# Reading a nanobody interface through its mutants

The target is a DUF421 domain-containing protein from Peribacillus, possibly just one domain of it. All structures and binding outcomes here are computed predictions, and none comes from an experiment.

Target sequence: MKKLLKGHSSLIIRNGELDIKQMKKNHLEIEQVRTMLRKQGVFILREVRDLYLEPGGDISVKLHSKAGSVTPDMLDLNPRDEAPSTLVIEEGQIKEEELRSVKKSKEWLLEGLQKRNYKKIEDILYGEWSETDGFYIQPYPKENSHIHQKT

Starting nanobody: EVQLLESGGGLVQAGDSLRLSCAASGRTFSDYTFGWFRQAPGKEREFVAAINKNGDDTYYADSVKGRFTISRDNAKNTVYLQMNSLKPEDTAIYYCAASSFFLDGGVRRPGGYNYWGQGTQVTVSS

Co-folded model of the target and the binder:
């Protein structure tokens, strides 16, 4: 168990991507990351560029929306309020209780993923869904050196 | 991690065609969703076209449907935007963007893309 009193921050999300190794080192689950973000008013992981876990357990968040120009996503006054996202896949597992909360079935999710060429749910690190935007899926990384490709 | 470099911009006349290229570095090119966005002076950056990572589904802004075609060549690690029947209102800086994520309907939003090119200018004179 890593002690949080050492005075170093840990980069949990880097340029939009969840860092699995850092999450494991810090004993963080995706639901905990989403909870900490919601406490800071961030309800959609897509908006997060960088997330630091600070000593003592607080987080510091840098959003994509800090880019200079005004865009619909930077103003974000309507999409978050109108179409909140739901965590449906966490570390290769279906979030059945979350699916029930939006009146969707396990079968609906599996069919939707298959139509989008995600045949194995185990390949998905993070999946969220909204009525407005559909799925937002981060697969597990496969681009380490020397990984053999299947034909 | 991917780096994006746009090319192919320039000055053309209304009615002409132009093909933009976005060269992407990296062995994971086929694992990325790509989009084209554009920004005219004094205006907001707007979605033009996207091609998703799975199934190569394509998406277009209404203003360019039927005139623009997005495509990719995985062997050359390049995304293209073929722009036909160009109009003066197509004048803008065109940006290539990439995401390591599957974005579904969210491809139209800039916030889903975590890699951006520097842009290439397209000017359409009448």
């Amino acid at each position: 168990m890593k002690k949080l009193l050492k005075g170093h921050s840990s980069l949990i999300i880097r340029n939009g991507e969840l860092d699995i190794k850092q999450m494991k080192k810090n004993h963080l689950e995706i639901e905990q990351v989403r909870t900490m973000l919601r406490k800071q008013g961030v309800f959609i992981l897509r908006e997060v560029r960088d997330l630091y876990l600070e000593p003592g357990g607080d987080i510091s968040v840098k959003l994509h929306s800090k880019a200079g120009s005004v865009t619909p996503d930077m103003l974000d006054l309507n999409p978050r309020d109108e179409a909140p996202s739901t965590l449906v896949i966490e570390e290769g597992q279906i979030k059945e209780e979350e699916l029930r909360s939006v009146k969707k079935s396990k079968e609906w999710l599996l069919e939707g993923l298959q139509k989008r060429n995600y045949k194995k749910i185990e390949d998905i690190l993070y999946g969220e869904w909204s009525e407005t935007d559909g799925f937002y899926i981060q697969p597990y990384p496969k681009e380490n050196s020397h990984i053999h490709q299947k034909t | 991690e991917v780096q994006l470099l746009e090319s192919g911009g320039g000055l053309v006349q209304a009615g002409d065609s132009l093909r933009l290229s976005c060269a992407a570095s990296g062995r994971t090119f086929s694992d990325y969703t790509f989009g084209w966005f554009r920004q005219a002076p004094g205006k907001e950056r707007e979605f033009v076209a996207a091609i998703n990572k799975n199934g190569d589904d394509t998406y277009y802004a209404d203003s360019v449907k039927g005139r623009f075609t997005i495509s990719r060549d995985n062997a050359k690690n390049t995304v293209y935007l073929q722009m036909n029947s160009l109009k003066p209102e197509d004048t803008a800086i065109y940006y290539c963007a990439a995401s390591s994520f599957f974005l579904d309907g969210g491809v139209r939003r800039p916030g889903g893309y975590n890699y951006w090119g520097q842009g290439t200018q397209v000017t359409v004179s009448s």

Residues are numbered sequentially along each chain, not by an antibody scheme. The nanobody sits mainly on its CDR3 loop, whose residues 101–106 lie along the target strand spanning D133 to Q138. Further along CDR3, R109 pairs with target D133 and N114 meets target N15, while N54 in CDR2 reaches target R116, N117 and Y118.

Every change is made to the nanobody. Each mutant is built from and compared with the reference, the best design so far.

## Mutant 1

Q: What do F101L and G106I do together?

A: Predicted affinity decreases sharply, and no reliable pose emerges. In the reference, F101 rests against target G16, E17 and Y136 to Q138, while G106 makes a backbone hydrogen bond with target D133. Either the smaller leucine or the bulky, branched isoleucine could be responsible.

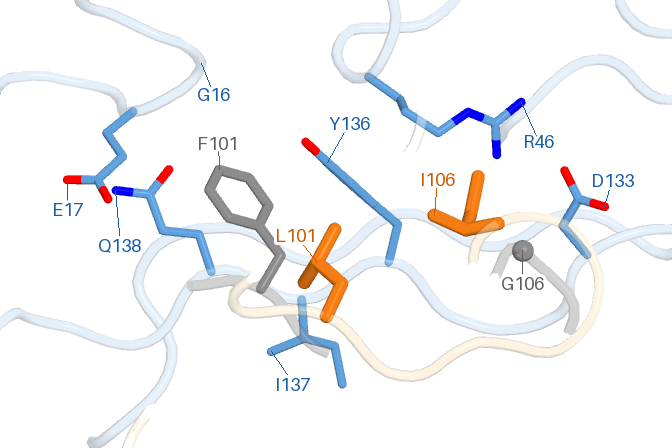
F101L and G106I laid onto the reference pose near target D133 and Y136, with old side chains gray, new ones orange and target residues blue. Each close-up shows one of several predicted models, with close polar atoms joined by dashes; only those that persist from model to model count as bonds in the text.

## Mutant 2

Q: How does R109K with N114T compare?

A: It scores below the reference. Lysine keeps the salt bridge to target D133 and adds one to target E82. Threonine still touches target N15 but loses asparagine's hydrogen bonds there, which may be the cost.

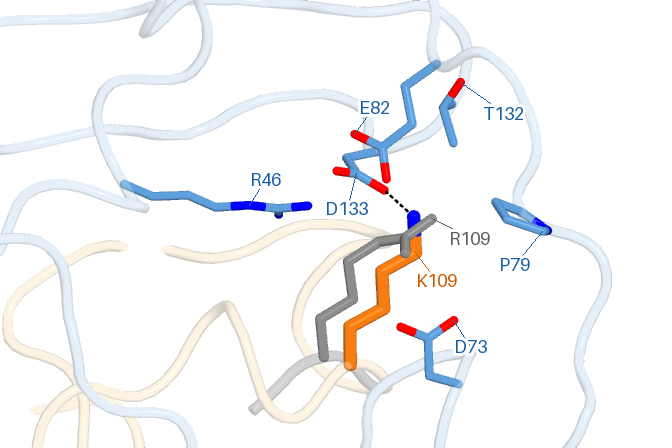
R109K beside target R46, E82 and D133.

## Mutant 3

Q: What follows from G112E and Y115M?

A: The pair is predicted to destabilize the complex severely, leaving its geometry uncertain. G112 only grazes target R46, as Y115 does target N15 and E17, so contacts explain little. These CDR3 residues may instead support the loop's shape.

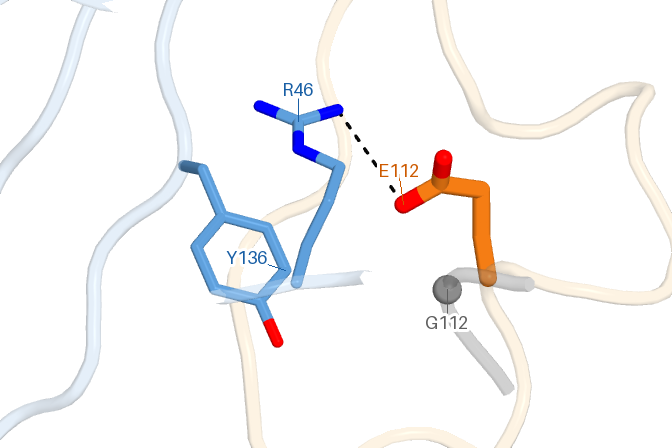
G112E with target R46 and Y136.

## Mutant 4

Q: What happens with G105K and R109Y?

A: Predicted affinity is about unchanged. K105 keeps glycine's backbone hydrogen bond to target D133 and adds packing against it. Y109 gives up that residue's salt bridge and leans on target R80. The bridge appears dispensable here, though the changes could offset each other.

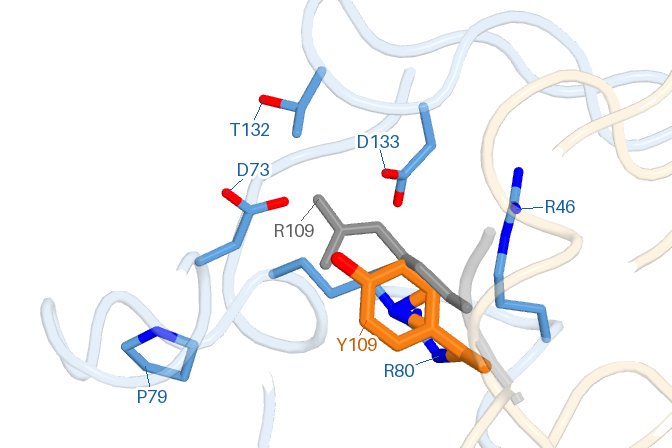
R109Y among target R46, R80 and D133.

## Mutant 5

Q: How does F102V with G106K fare?

A: It scores far below the reference and cannot be placed with confidence. The F102 ring nestles among target R116, Y118, F135 and I137, a largely hydrophobic patch that valine probably cannot cover. Replacing G106 may also disturb the backbone pairing with target D133.

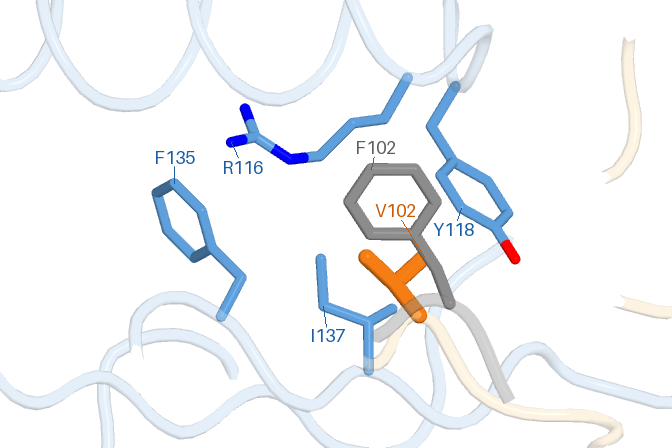
F102V facing target R116, Y118, F135 and I137.

## Mutant 6

Q: What if F101L is paired with G111Q?

A: Predicted affinity increases, and this mutant becomes the reference. L101 retains packing on target Y136 and Q138, while Q111 reaches target H64 and K66, where glycine offered little. Nanobody N54 also gains a hydrogen bond to the backbone of target N117. Neither change earns sole credit, but leucine's acceptance here implicates G106I in mutant 1.

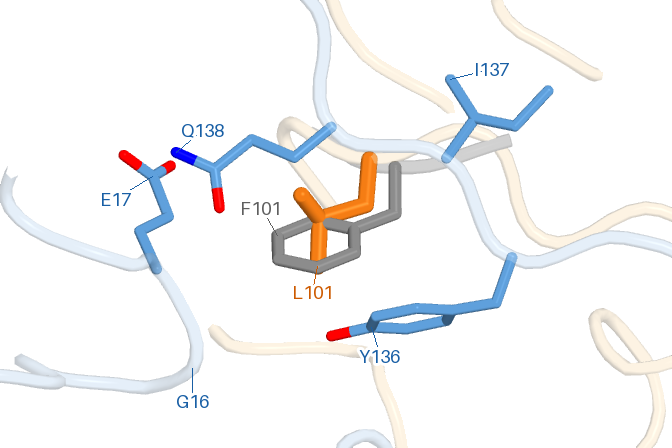
F101L near target E17, Y136 and Q138.

## Mutant 7

Q: Where do Q111S and N114Q lead?

A: The mutant scores above the reference, and both changes carry forward alongside L101. The small S111 sits against target E47 and H64. Q114 hydrogen-bonds to target N15 and also to target E17, plausibly thanks to its longer reach. Elsewhere, framework E44 meets target A67 and R109 gains a salt bridge to target E82, although N54 loses its bond to target N117.

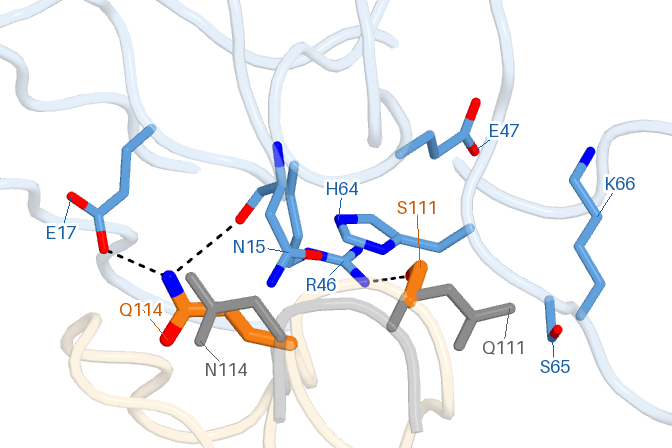
Q111S and N114Q with target N15, E17, E47 and H64.

## Mutant 8

Q: What is the effect of F102S plus R109K?

A: Predicted affinity decreases steeply, with no dependable model of the complex. Lysine at 109 still allowed a pose in mutant 2, so suspicion falls on serine, a small polar replacement for the ring covering target Y118, F135 and I137.

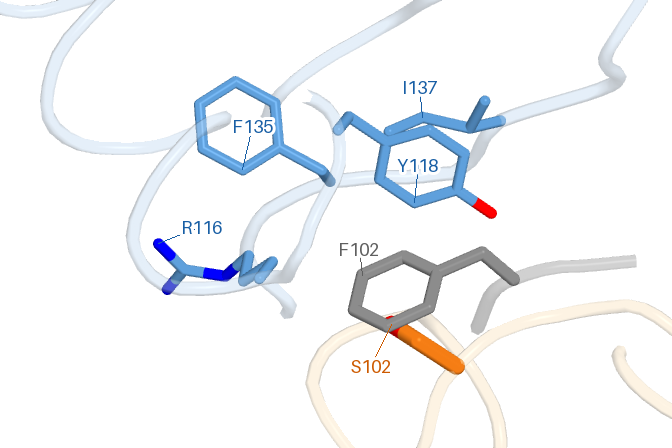
F102S laid onto the reference pose by target Y118, F135 and I137.

## Mutant 9

Q: What comes of D104N and Q114N?

A: They are predicted to destabilize the complex greatly, and its arrangement becomes unclear. D104 forms a salt bridge with target R116 and a hydrogen bond to the backbone of target F135. Since asparagine at 114 served in earlier references, losing the negative charge at 104 is the likelier cause.

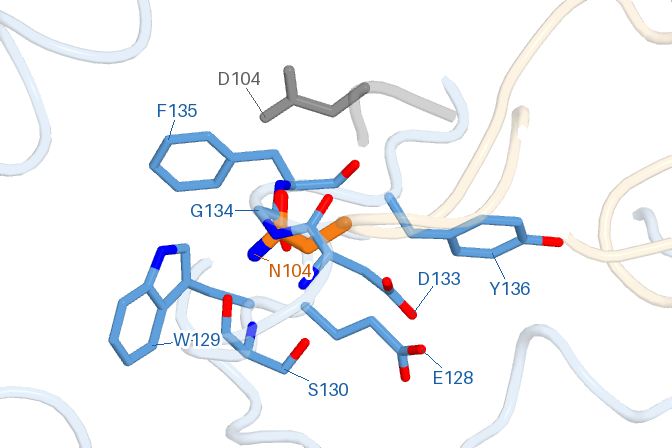
D104N laid onto the reference pose near target D133, G134 and F135.

## Mutant 10

Q: How do N54Y and D104P turn out?

A: The mutant scores far below the reference, without a credible pose. N54 now only brushes target N117. Proline at 104 cannot pair with target R116 and restricts the backbone, making it the stronger suspect, although tyrosine's bulk may contribute.

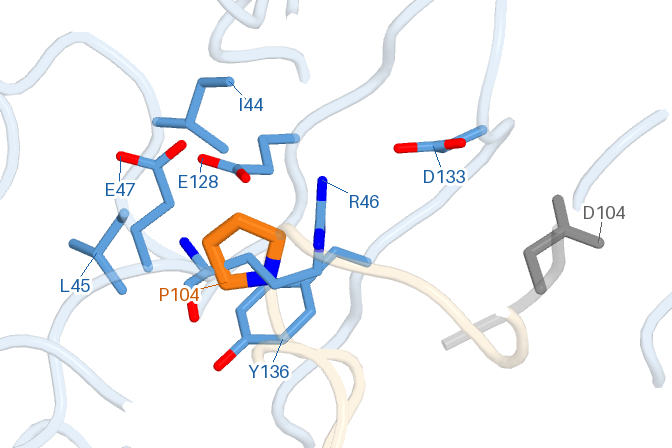
D104P laid onto the reference pose, with target R46, D133 and Y136.

## Mutant 11

Q: What about K53V with S111N?

A: Predicted affinity decreases. Position 53 in CDR2 stays at the fringe of target Y118. N111 keeps contact with target H64 but not E47, and framework E44 leaves target A67. Those losses may outweigh the contacts N54 regains with target N117.

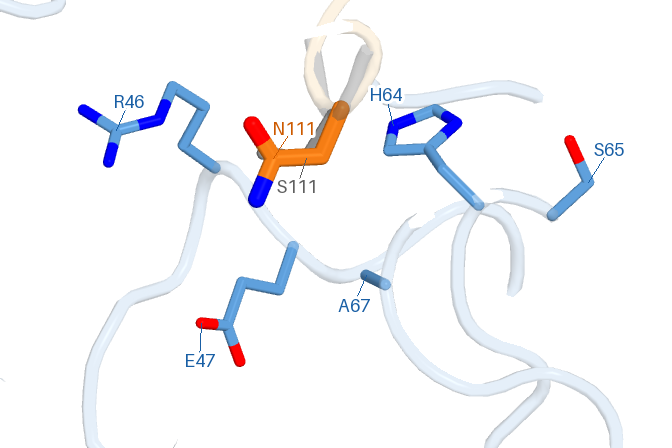
S111N near target R46, E47 and H64.

## Mutant 12

Q: What do D104W and G105R bring?

A: Predicted affinity decreases drastically, and no placement is trustworthy. Position 105 has already accepted a long, positive side chain in mutant 4. That points toward tryptophan, which puts a large neutral ring where aspartate paired with target R116.

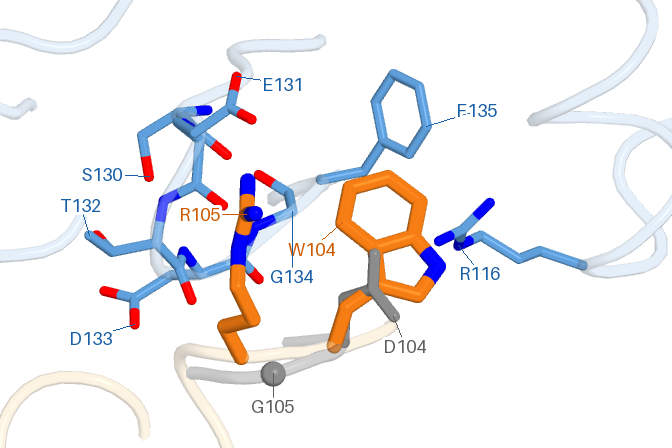
D104W and G105R laid onto the reference pose beside target R116, D133 and F135.

## Mutant 13

Q: How does D104E perform alongside S111N?

A: It scores far below the reference. Glutamate preserves the salt bridge to target R116, but G106 loses its backbone bond to target D133, and N111 lacks serine's contact with target E47. S111N accompanied a smaller decline in mutant 11, suggesting that the extra length at 104 displaces the loop.

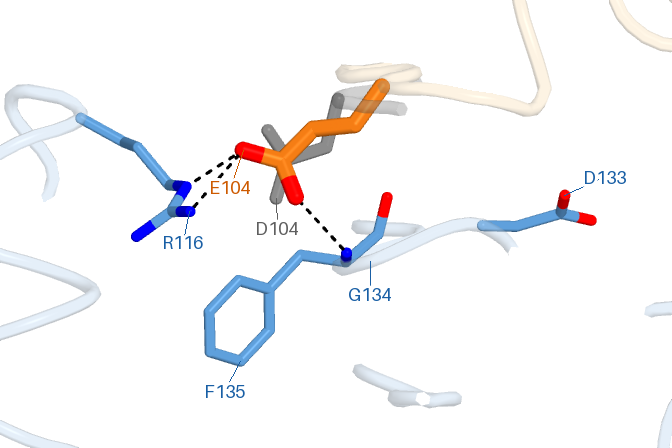
D104E with target R116, D133, G134 and F135.

## Mutant 14

Q: What results from F102I and S111T?

A: A large destabilization of the complex is predicted. I102 keeps the backbone bond to target I137 and packs there and on Y118, but no longer reaches target R116 or F135. T111 trades contact with target E47 and H64 for a hydrogen bond to target R46. Hydrophobicity alone seems insufficient at 102, though threonine may share the blame.

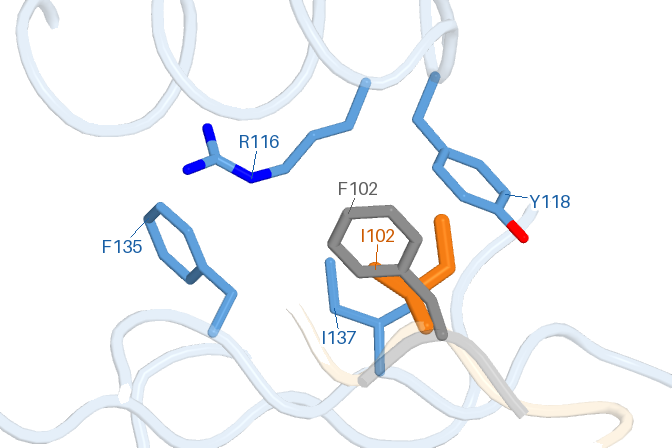
F102I among target R116, Y118, F135 and I137.

## Mutant 15

Q: Where does L101N with S111N land?

A: It scores below the reference. N101 keeps leucine's packing and adds hydrogen bonds to target G16 and Y136, while N111 bonds to target R46 but leaves H64. Q114 loses a backbone bond to target N15, and framework E44 leaves target A67. New hydrogen bonds may not repay these losses and the cost of shedding water.

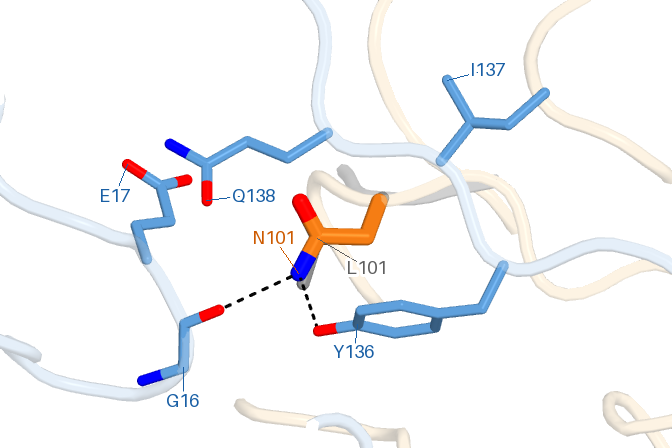
L101N beside target G16, Y136 and Q138.

## Mutant 16

Q: What do G105K and Q114T do?

A: Predicted affinity decreases. K105 keeps the backbone bond to target D133 and adds a hydrogen bond to target E131. The shorter T114 touches target R49 but loses the bond to target E17 and part of the bonding to N15. R109 also loses its bridge to target E82. Taken with mutants 2 and 4, this suggests threonine is the liability.

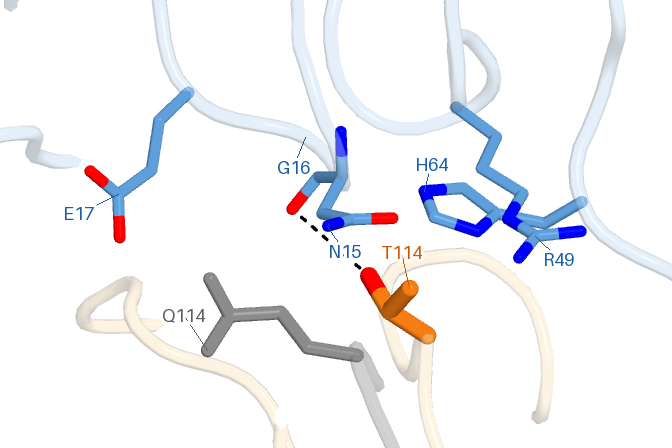
Q114T near target N15, E17 and R49.

## What this target wants

The best design overall is mutant 7, carrying F101L, G111S and N114Q relative to the start. It scores far above the starting nanobody, and its interface is modelled with confidence.

Final nanobody: EVQLLESGGGLVQAGDSLRLSCAASGRTFSDYTFGWFRQAPGKEREFVAAINKNGDDTYYADSVKGRFTISRDNAKNTVYLQMNSLKPEDTAIYYCAASSLFLDGGVRRPSGYQYWGQGTQVTVSS

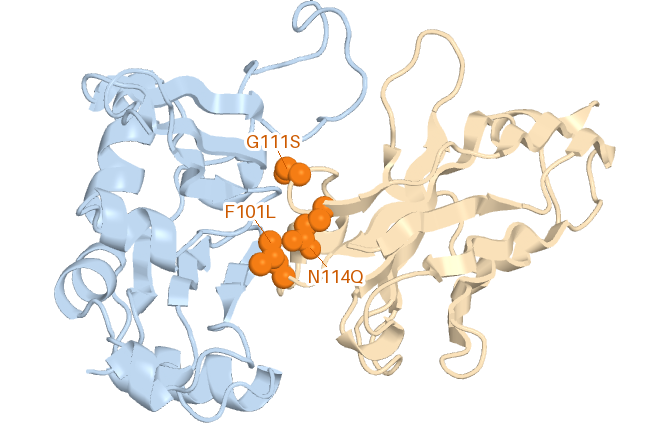
The final complex, with the target pale blue, the nanobody pale orange and side chains that differ from the start shown as orange spheres.

The predictions favor a CDR3 that follows the target strand from D133 to Q138. Its apparent anchors are the aromatic F102, spanning target R116, Y118, F135 and I137, and the short, acidic D104, paired with target R116. Glycine at 106 appears to suit backbone pairing with target D133, while 105 and 109 are more forgiving.

Around that core, they favor leucine at 101 against target Y136 and Q138, a small serine at 111 by target E47 and H64, and glutamine at 114 linking target N15 and E17.

They disfavor smaller side chains at 102, neutral or longer ones at 104, bulk at 106, asparagine at 111, threonine at 114, and replacing G112 and Y115 together. Because every mutant combines changes, these preferences remain inferences.